Side-chain choices in a minibinder against RimI

The binder covers a mixed surface on RimI, the ribosomal protein S18 acetylase from Bacillales: a helix with exposed phenylalanines, strands carrying both nonpolar and charged side chains, and a loop that presents proline, tyrosine and methionine. The binder, 84 residues long, meets this surface mainly with its third helix, helped by its first helix and its N-terminal loop. All structures here are modeled, and the effects on binding are estimates that no experiment has tested.

Target sequence: MEIKIATLDAIPQIEVLYQELFLEMSILQPKYIRPTKQDVNFIRFTIIEDDSDILIAEKDQEIVGFLLLKEMTTPRYTCMVEYKYAFIIDVIVGKRYQSKGIGTALLLEAKKWADTRKLDYLELNVLSGNKGAIALYEKLGFQDMNHTMRFEL

Starting binder: KKKGKIPESEDTKAATAEFERLKDEAESIMNNDGTEAQYEDILSKIQSLINKAAALKGGKAQMLTIKIIKHYNILKLFYNAKFN

Backbone model:
């Protein structure tokens, strides 16, 4: 299994995995999230821009997972310390390939991606019901920064 | 990575320019001890831009929307801490 930076030929398989991601999110929060397809132009834009990439996990020429990330800078407020960071927008491992260390490999490669760019940290959002992903992120050293809380009426 | 960029619609270019102006306005409000009314106004303008950008098609528009939402959420946290 190999982690690579995606090129445009990866788009069809990334589209399939994106649909799986949105379905998984909709199962975790069915009241708020619907299954859908990702805009292919978003995938293409992410691949070609200098400050973003899609990292793909490939096994026997099949893309079995990916991690999409973008370089960000904190806002220019005097109350905020200026940092550059990698924001991980989406992570998915195909259902048949989960629990095989692929998510760990993708996240470690994201760290190398950020280190090469001399970024200060990695950041992501994760649904609170996604206990498996949270456990993985905590094991790798991610710490909570914010909570979004909702009171149903 | 390939050189060159995906063509950008005129509406996406306009939304990008508006975002840059609103970032400068928000920075000024925060750095100059802005009033609650000034914060409410800039948060309203940024929320309106999120809605506009989210309705636009294309990969640049989607990435722009992600960036605008990140700035909005940070600004809102400081607004709530200061006034609520």

Every mutation is in the binder. Each variant is made from the running best, initially the starting binder, and compared with it.

L75->R, in the third helix, is predicted to be deleterious. The leucine only grazes target Y77, and with arginine the complex cannot be modeled confidently. So slight a contact does not explain the loss.

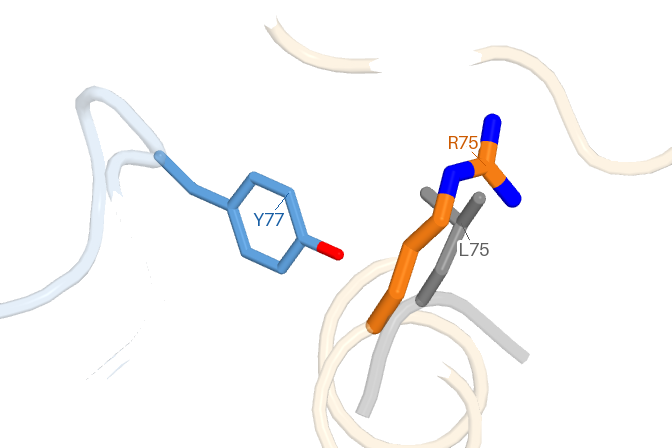
L75->R beside target Y77, with the old side chain in gray, the new one in orange and target residues in blue. Throughout, dashed lines are the polar contacts of just the one model drawn; the description keeps to bonds found in a majority of the models.

With E27->K, in the first helix, predicted binding is greatly reduced. The glutamate lies against target R76 and Y77, while the lysine variant has no reliable placement. A positive charge beside the arginine may be unfavorable.

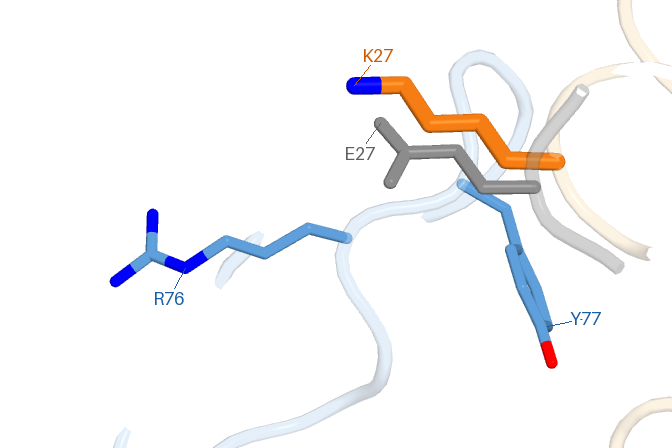
E27->K with target R76 and Y77.

I74->S, in the third helix, reduces predicted binding. The isoleucine rests on P75, Y77 and M80 of the target loop. Serine yields no dependable complex, probably because it is too small and polar to cover this largely nonpolar patch.

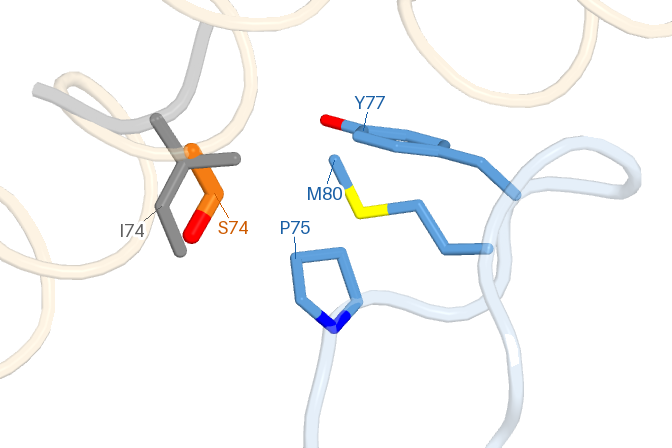
I74->S with target P75, Y77 and M80.

M63->Y, also in the third helix, is predicted to be neutral. Methionine sits among target F42, F45, K70 and I89; tyrosine keeps all but F45 and adds a hydrogen bond to target T46. Nearby, binder I66 trades target F42 for M72, binder H71 gains a hydrogen bond to target Y77, and binder K67 loses its packing against target K70 and M72. Gains and losses seem to cancel, and methionine stays.

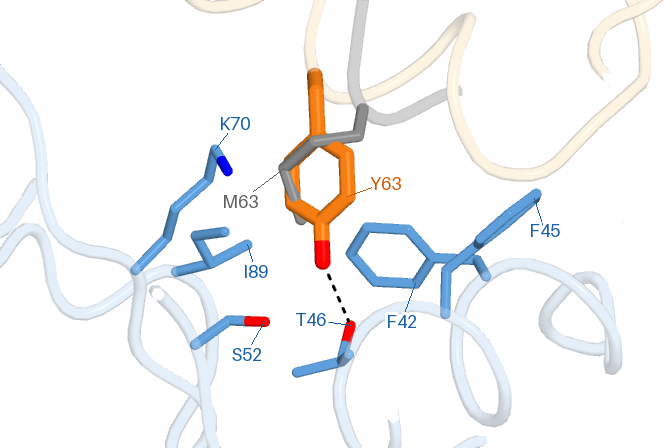
M63->Y among target F42, F45, T46, S52, K70 and I89.

For N31->K, in the first helix, predicted binding is reduced. The asparagine hydrogen-bonds to target T78, including its backbone. Lysine gives no trustworthy model, and its long, flexible chain presumably cannot reproduce the bonding geometry of the short amide.

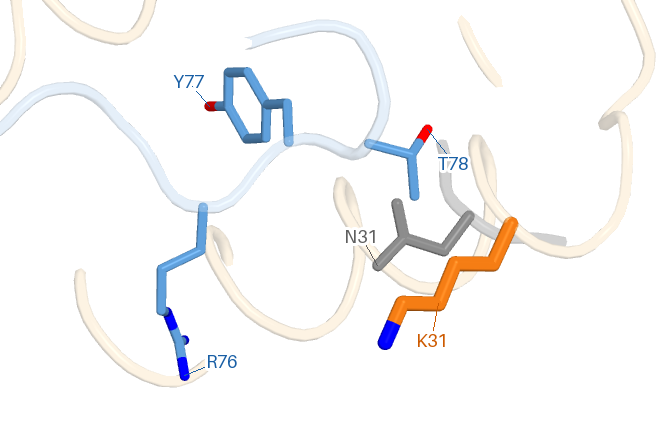
N31->K near target R76, Y77 and T78.

K60->Q, in the third helix, is predicted to be deleterious. Lysine lies against target F45, and the glutamine variant is not placed with confidence. The hydrocarbon stretch of a lysine can cover an aromatic ring, which the shorter glutamine may do less well.

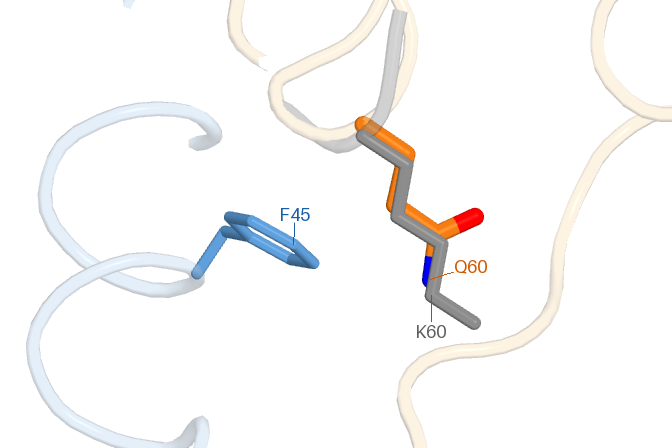
K60->Q beside target F45.

K70->E, further along that helix, sharply reduces predicted binding. Binder K70 contacts target M72, Y85 and F87 and forms a salt bridge with target E123. No convincing complex emerges with glutamate, which would bring a negative charge close to both E123 and a hydrophobic surface.

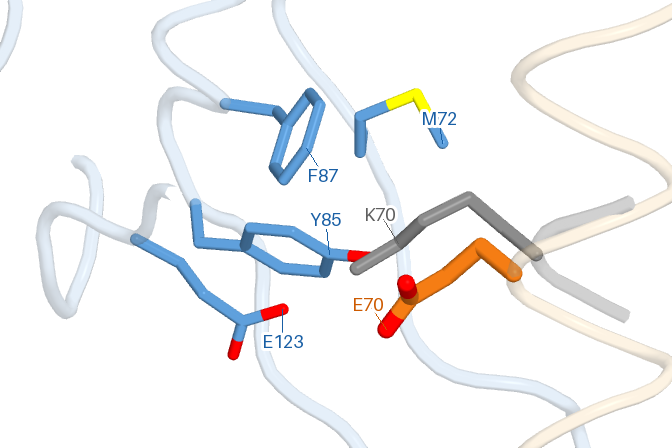
Binder K70->E with target M72, Y85, F87 and E123.

E27->D is predicted to be strongly deleterious. Where glutamate reaches target R76 and Y77, aspartate leaves the binding arrangement uncertain. Keeping the negative charge is evidently not enough, so charge alone cannot account for this position.

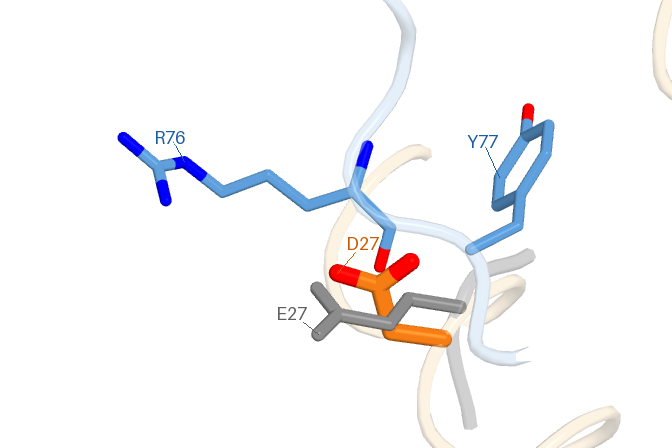
E27->D with target R76 and Y77.

E27->A is predicted to be strongly beneficial, and this variant becomes the running best. Alanine gives up the contact with target R76 but still touches Y77. Since it outperforms glutamate, aspartate and lysine, the likely lesson is that a small, uncharged group fits best against the tyrosine ring. Losing a contact need not cost anything.

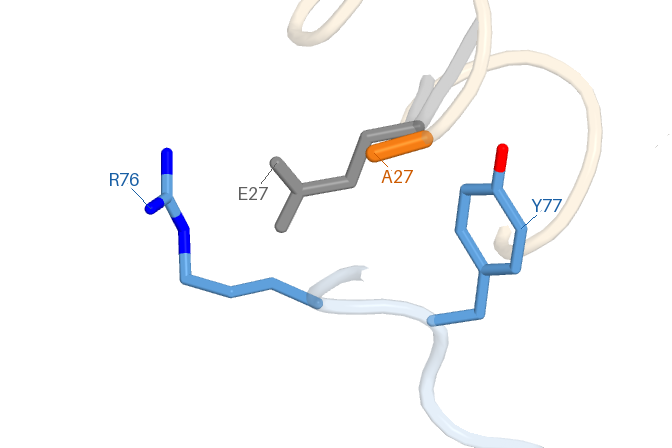
E27->A with target R76 and Y77.

With Q62->L, in the third helix, predicted binding is greatly reduced. Glutamine hydrogen-bonds to target Q38 while leaning on F42. Leucine could suit the ring but cannot make the hydrogen bond, which may be why its complex is not modeled reliably.

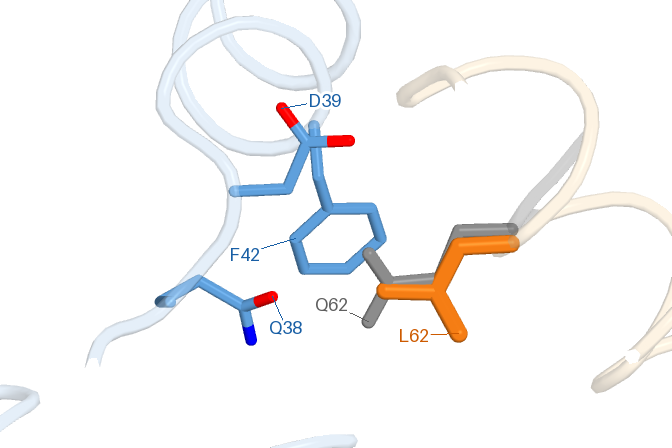
Q62->L near target Q38, D39 and F42.

I74->W leaves predicted binding essentially unchanged. In the running best, isoleucine contacts target P75 and M80, and tryptophan does the same. There appears to be room for the large ring but no reward for it, so isoleucine is kept.

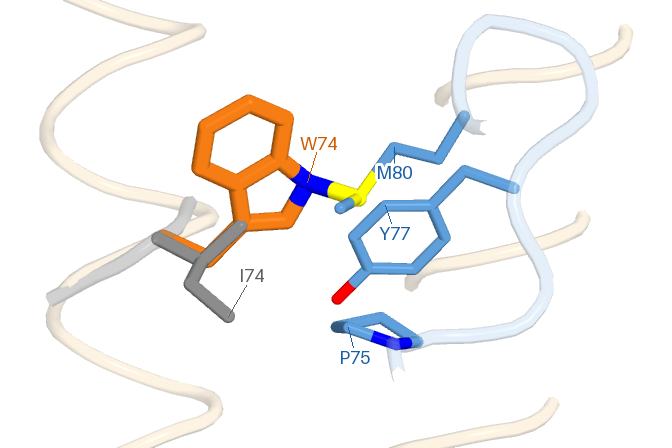
I74->W with target P75, Y77 and M80.

I74->V is predicted to be strongly deleterious. Valine is just one carbon smaller than the isoleucine that meets target P75 and M80, yet it gives no reliable complex. Together with serine and tryptophan, this suggests a minimum reach is needed, though it does not explain why the drop with valine is so steep.

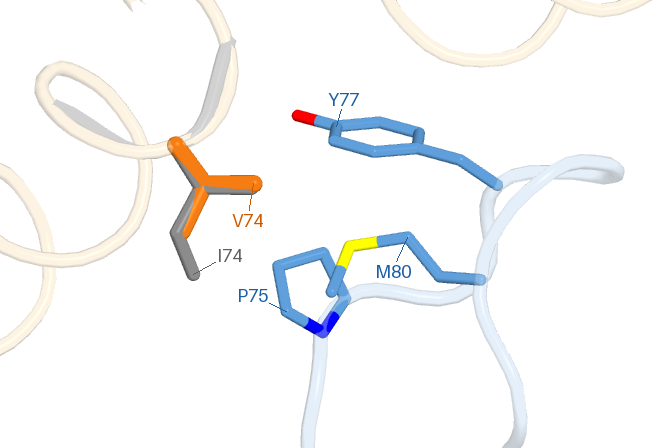
I74->V with target P75, Y77 and M80.

K70->I improves predicted binding and is carried forward along with A27. Isoleucine keeps the packing against target M72 and F87, while losing target Y85 and the salt bridge to E123. A nonpolar side chain on this part of the strands is apparently worth more than the ion pair, perhaps because no charge has to shed its water. That reading also fits the poor result with glutamate.

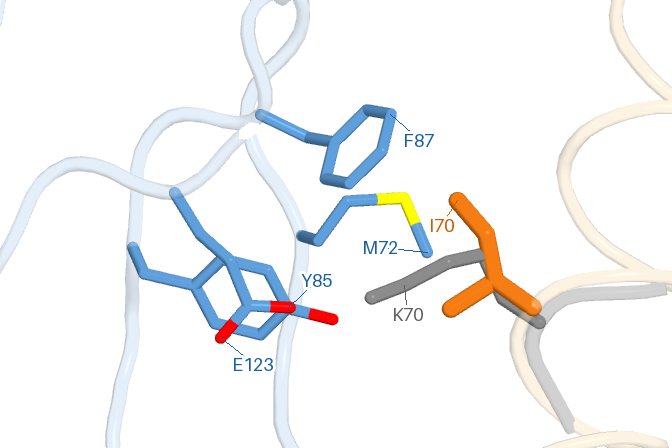
Binder K70->I with target M72, Y85, F87 and E123.

For L75->I, predicted binding is greatly reduced. Isoleucine presses on target Y77, which leucine only brushes, and binder H71 gains a hydrogen bond to that tyrosine, but binder F78 loses contact with it. The beta-branched side chain may disturb the fit around the target loop, so that the new contacts come at too high a price.

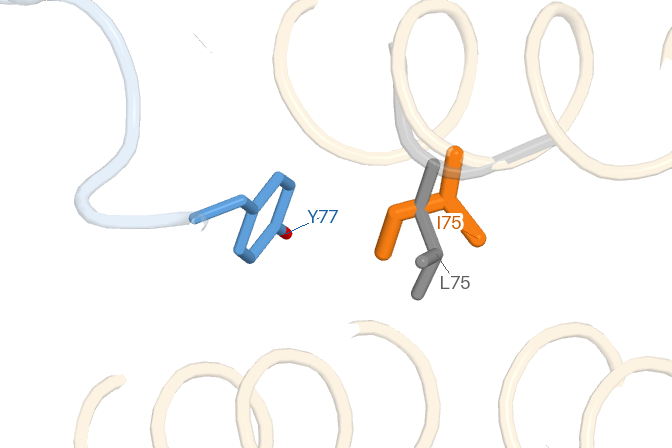
L75->I beside target Y77.

I6->V, in the N-terminal loop, is predicted to be neutral. Isoleucine lies against R44, F45 and I48 of the target helix, whereas valine merely skims target N41. That packing thus seems to contribute little, although the running best retains isoleucine.

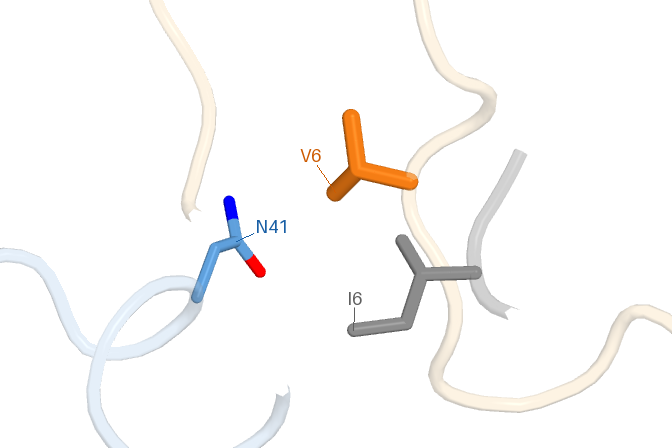
I6->V near target N41, with the old binder laid onto the new pose.

K67->E, in the third helix, is predicted to be beneficial and joins the running best. Binder K67 lies against target K70 and M72, which puts like charges close together. Glutamate preserves the packing and forms a salt bridge with target K70, so the gain probably comes from turning repulsion into attraction.

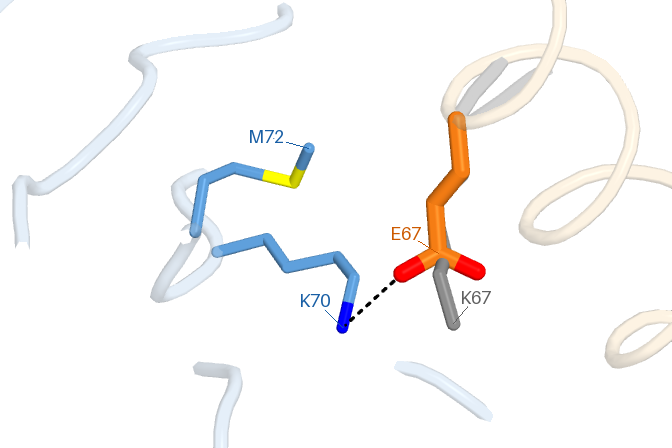
K67->E with target K70 and M72.

M30->Y, in the first helix, reduces predicted binding. Methionine rests on target Y77, but the new tyrosine makes only a glancing contact with target C79. Binder L75 now packs against Y77, and binder F78 no longer does. The rigid ring seems unable to settle where the flexible methionine fits.

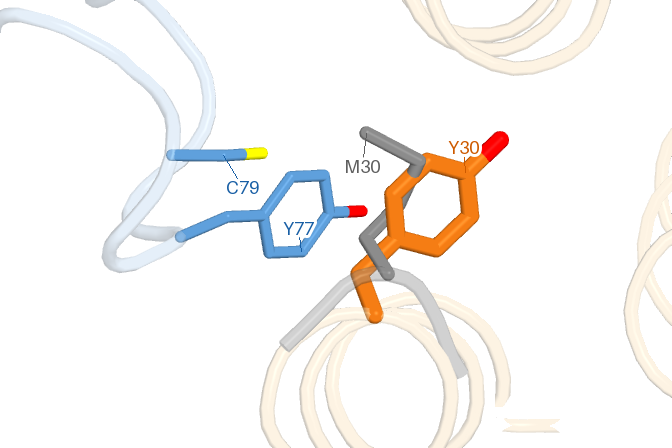
M30->Y with target Y77 and C79.

A26->L, a turn earlier in that helix, is predicted to be strongly deleterious. Alanine hardly reaches target Y77, while leucine packs against it. Binder N31, however, loses its hydrogen bond to the backbone of target T78, and binder F78 loses target Y77 and M80. The added bulk plausibly wedges the binder away from the loop.

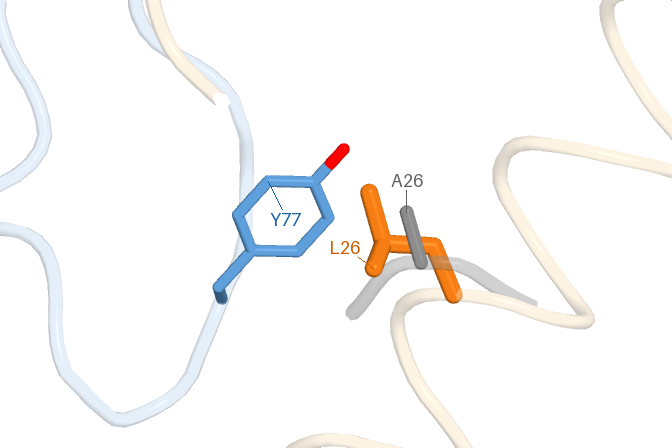
A26->L beside target Y77.

The best design overall combines E27->A, K70->I and K67->E. Its predicted binding is greatly improved over the start, and its interface is modeled with confidence.

Final binder: KKKGKIPESEDTKAATAEFERLKDEAASIMNNDGTEAQYEDILSKIQSLINKAAALKGGKAQMLTIEIIIHYNILKLFYNAKFN

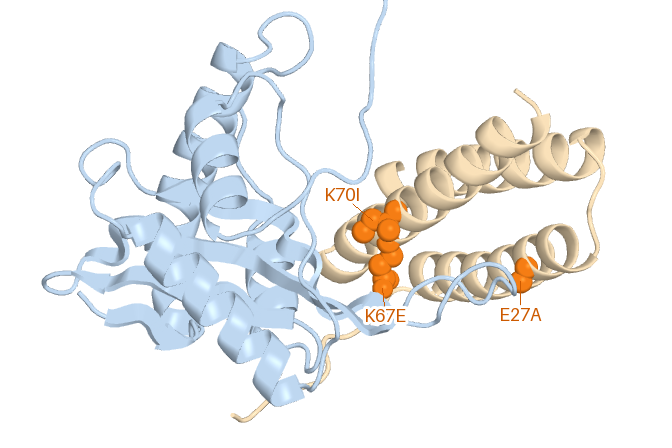
The whole final complex, with the target in pale blue, the binder in pale orange and the side chains that differ from the start as orange spheres.

Against the target's strands, the predictions favor a nonpolar residue at binder position 70, covering target M72 and F87, and an acidic one at 67, paired with target K70. Toward the target helix, they favor glutamine at 62 for its hydrogen bond to target Q38, and lysine at 60 against target F45. Binder M63 and I66 span helix and strands, with tyrosine tolerated at 63, and valine serves about as well as isoleucine at 6.

Around the target loop bearing Y77, the predictions favor a close, uncrowded fit from the binder: alanines at 26 and 27, methionine at 30, a hydrogen-bonding asparagine at 31, leucine at 75, and a hydrophobic residue at least as large as isoleucine at 74. They disfavor charge at 27, glutamate at 70, extra bulk at 26 or 30, and mutations that pull binder F78 away from target Y77, even when these create new contacts nearby.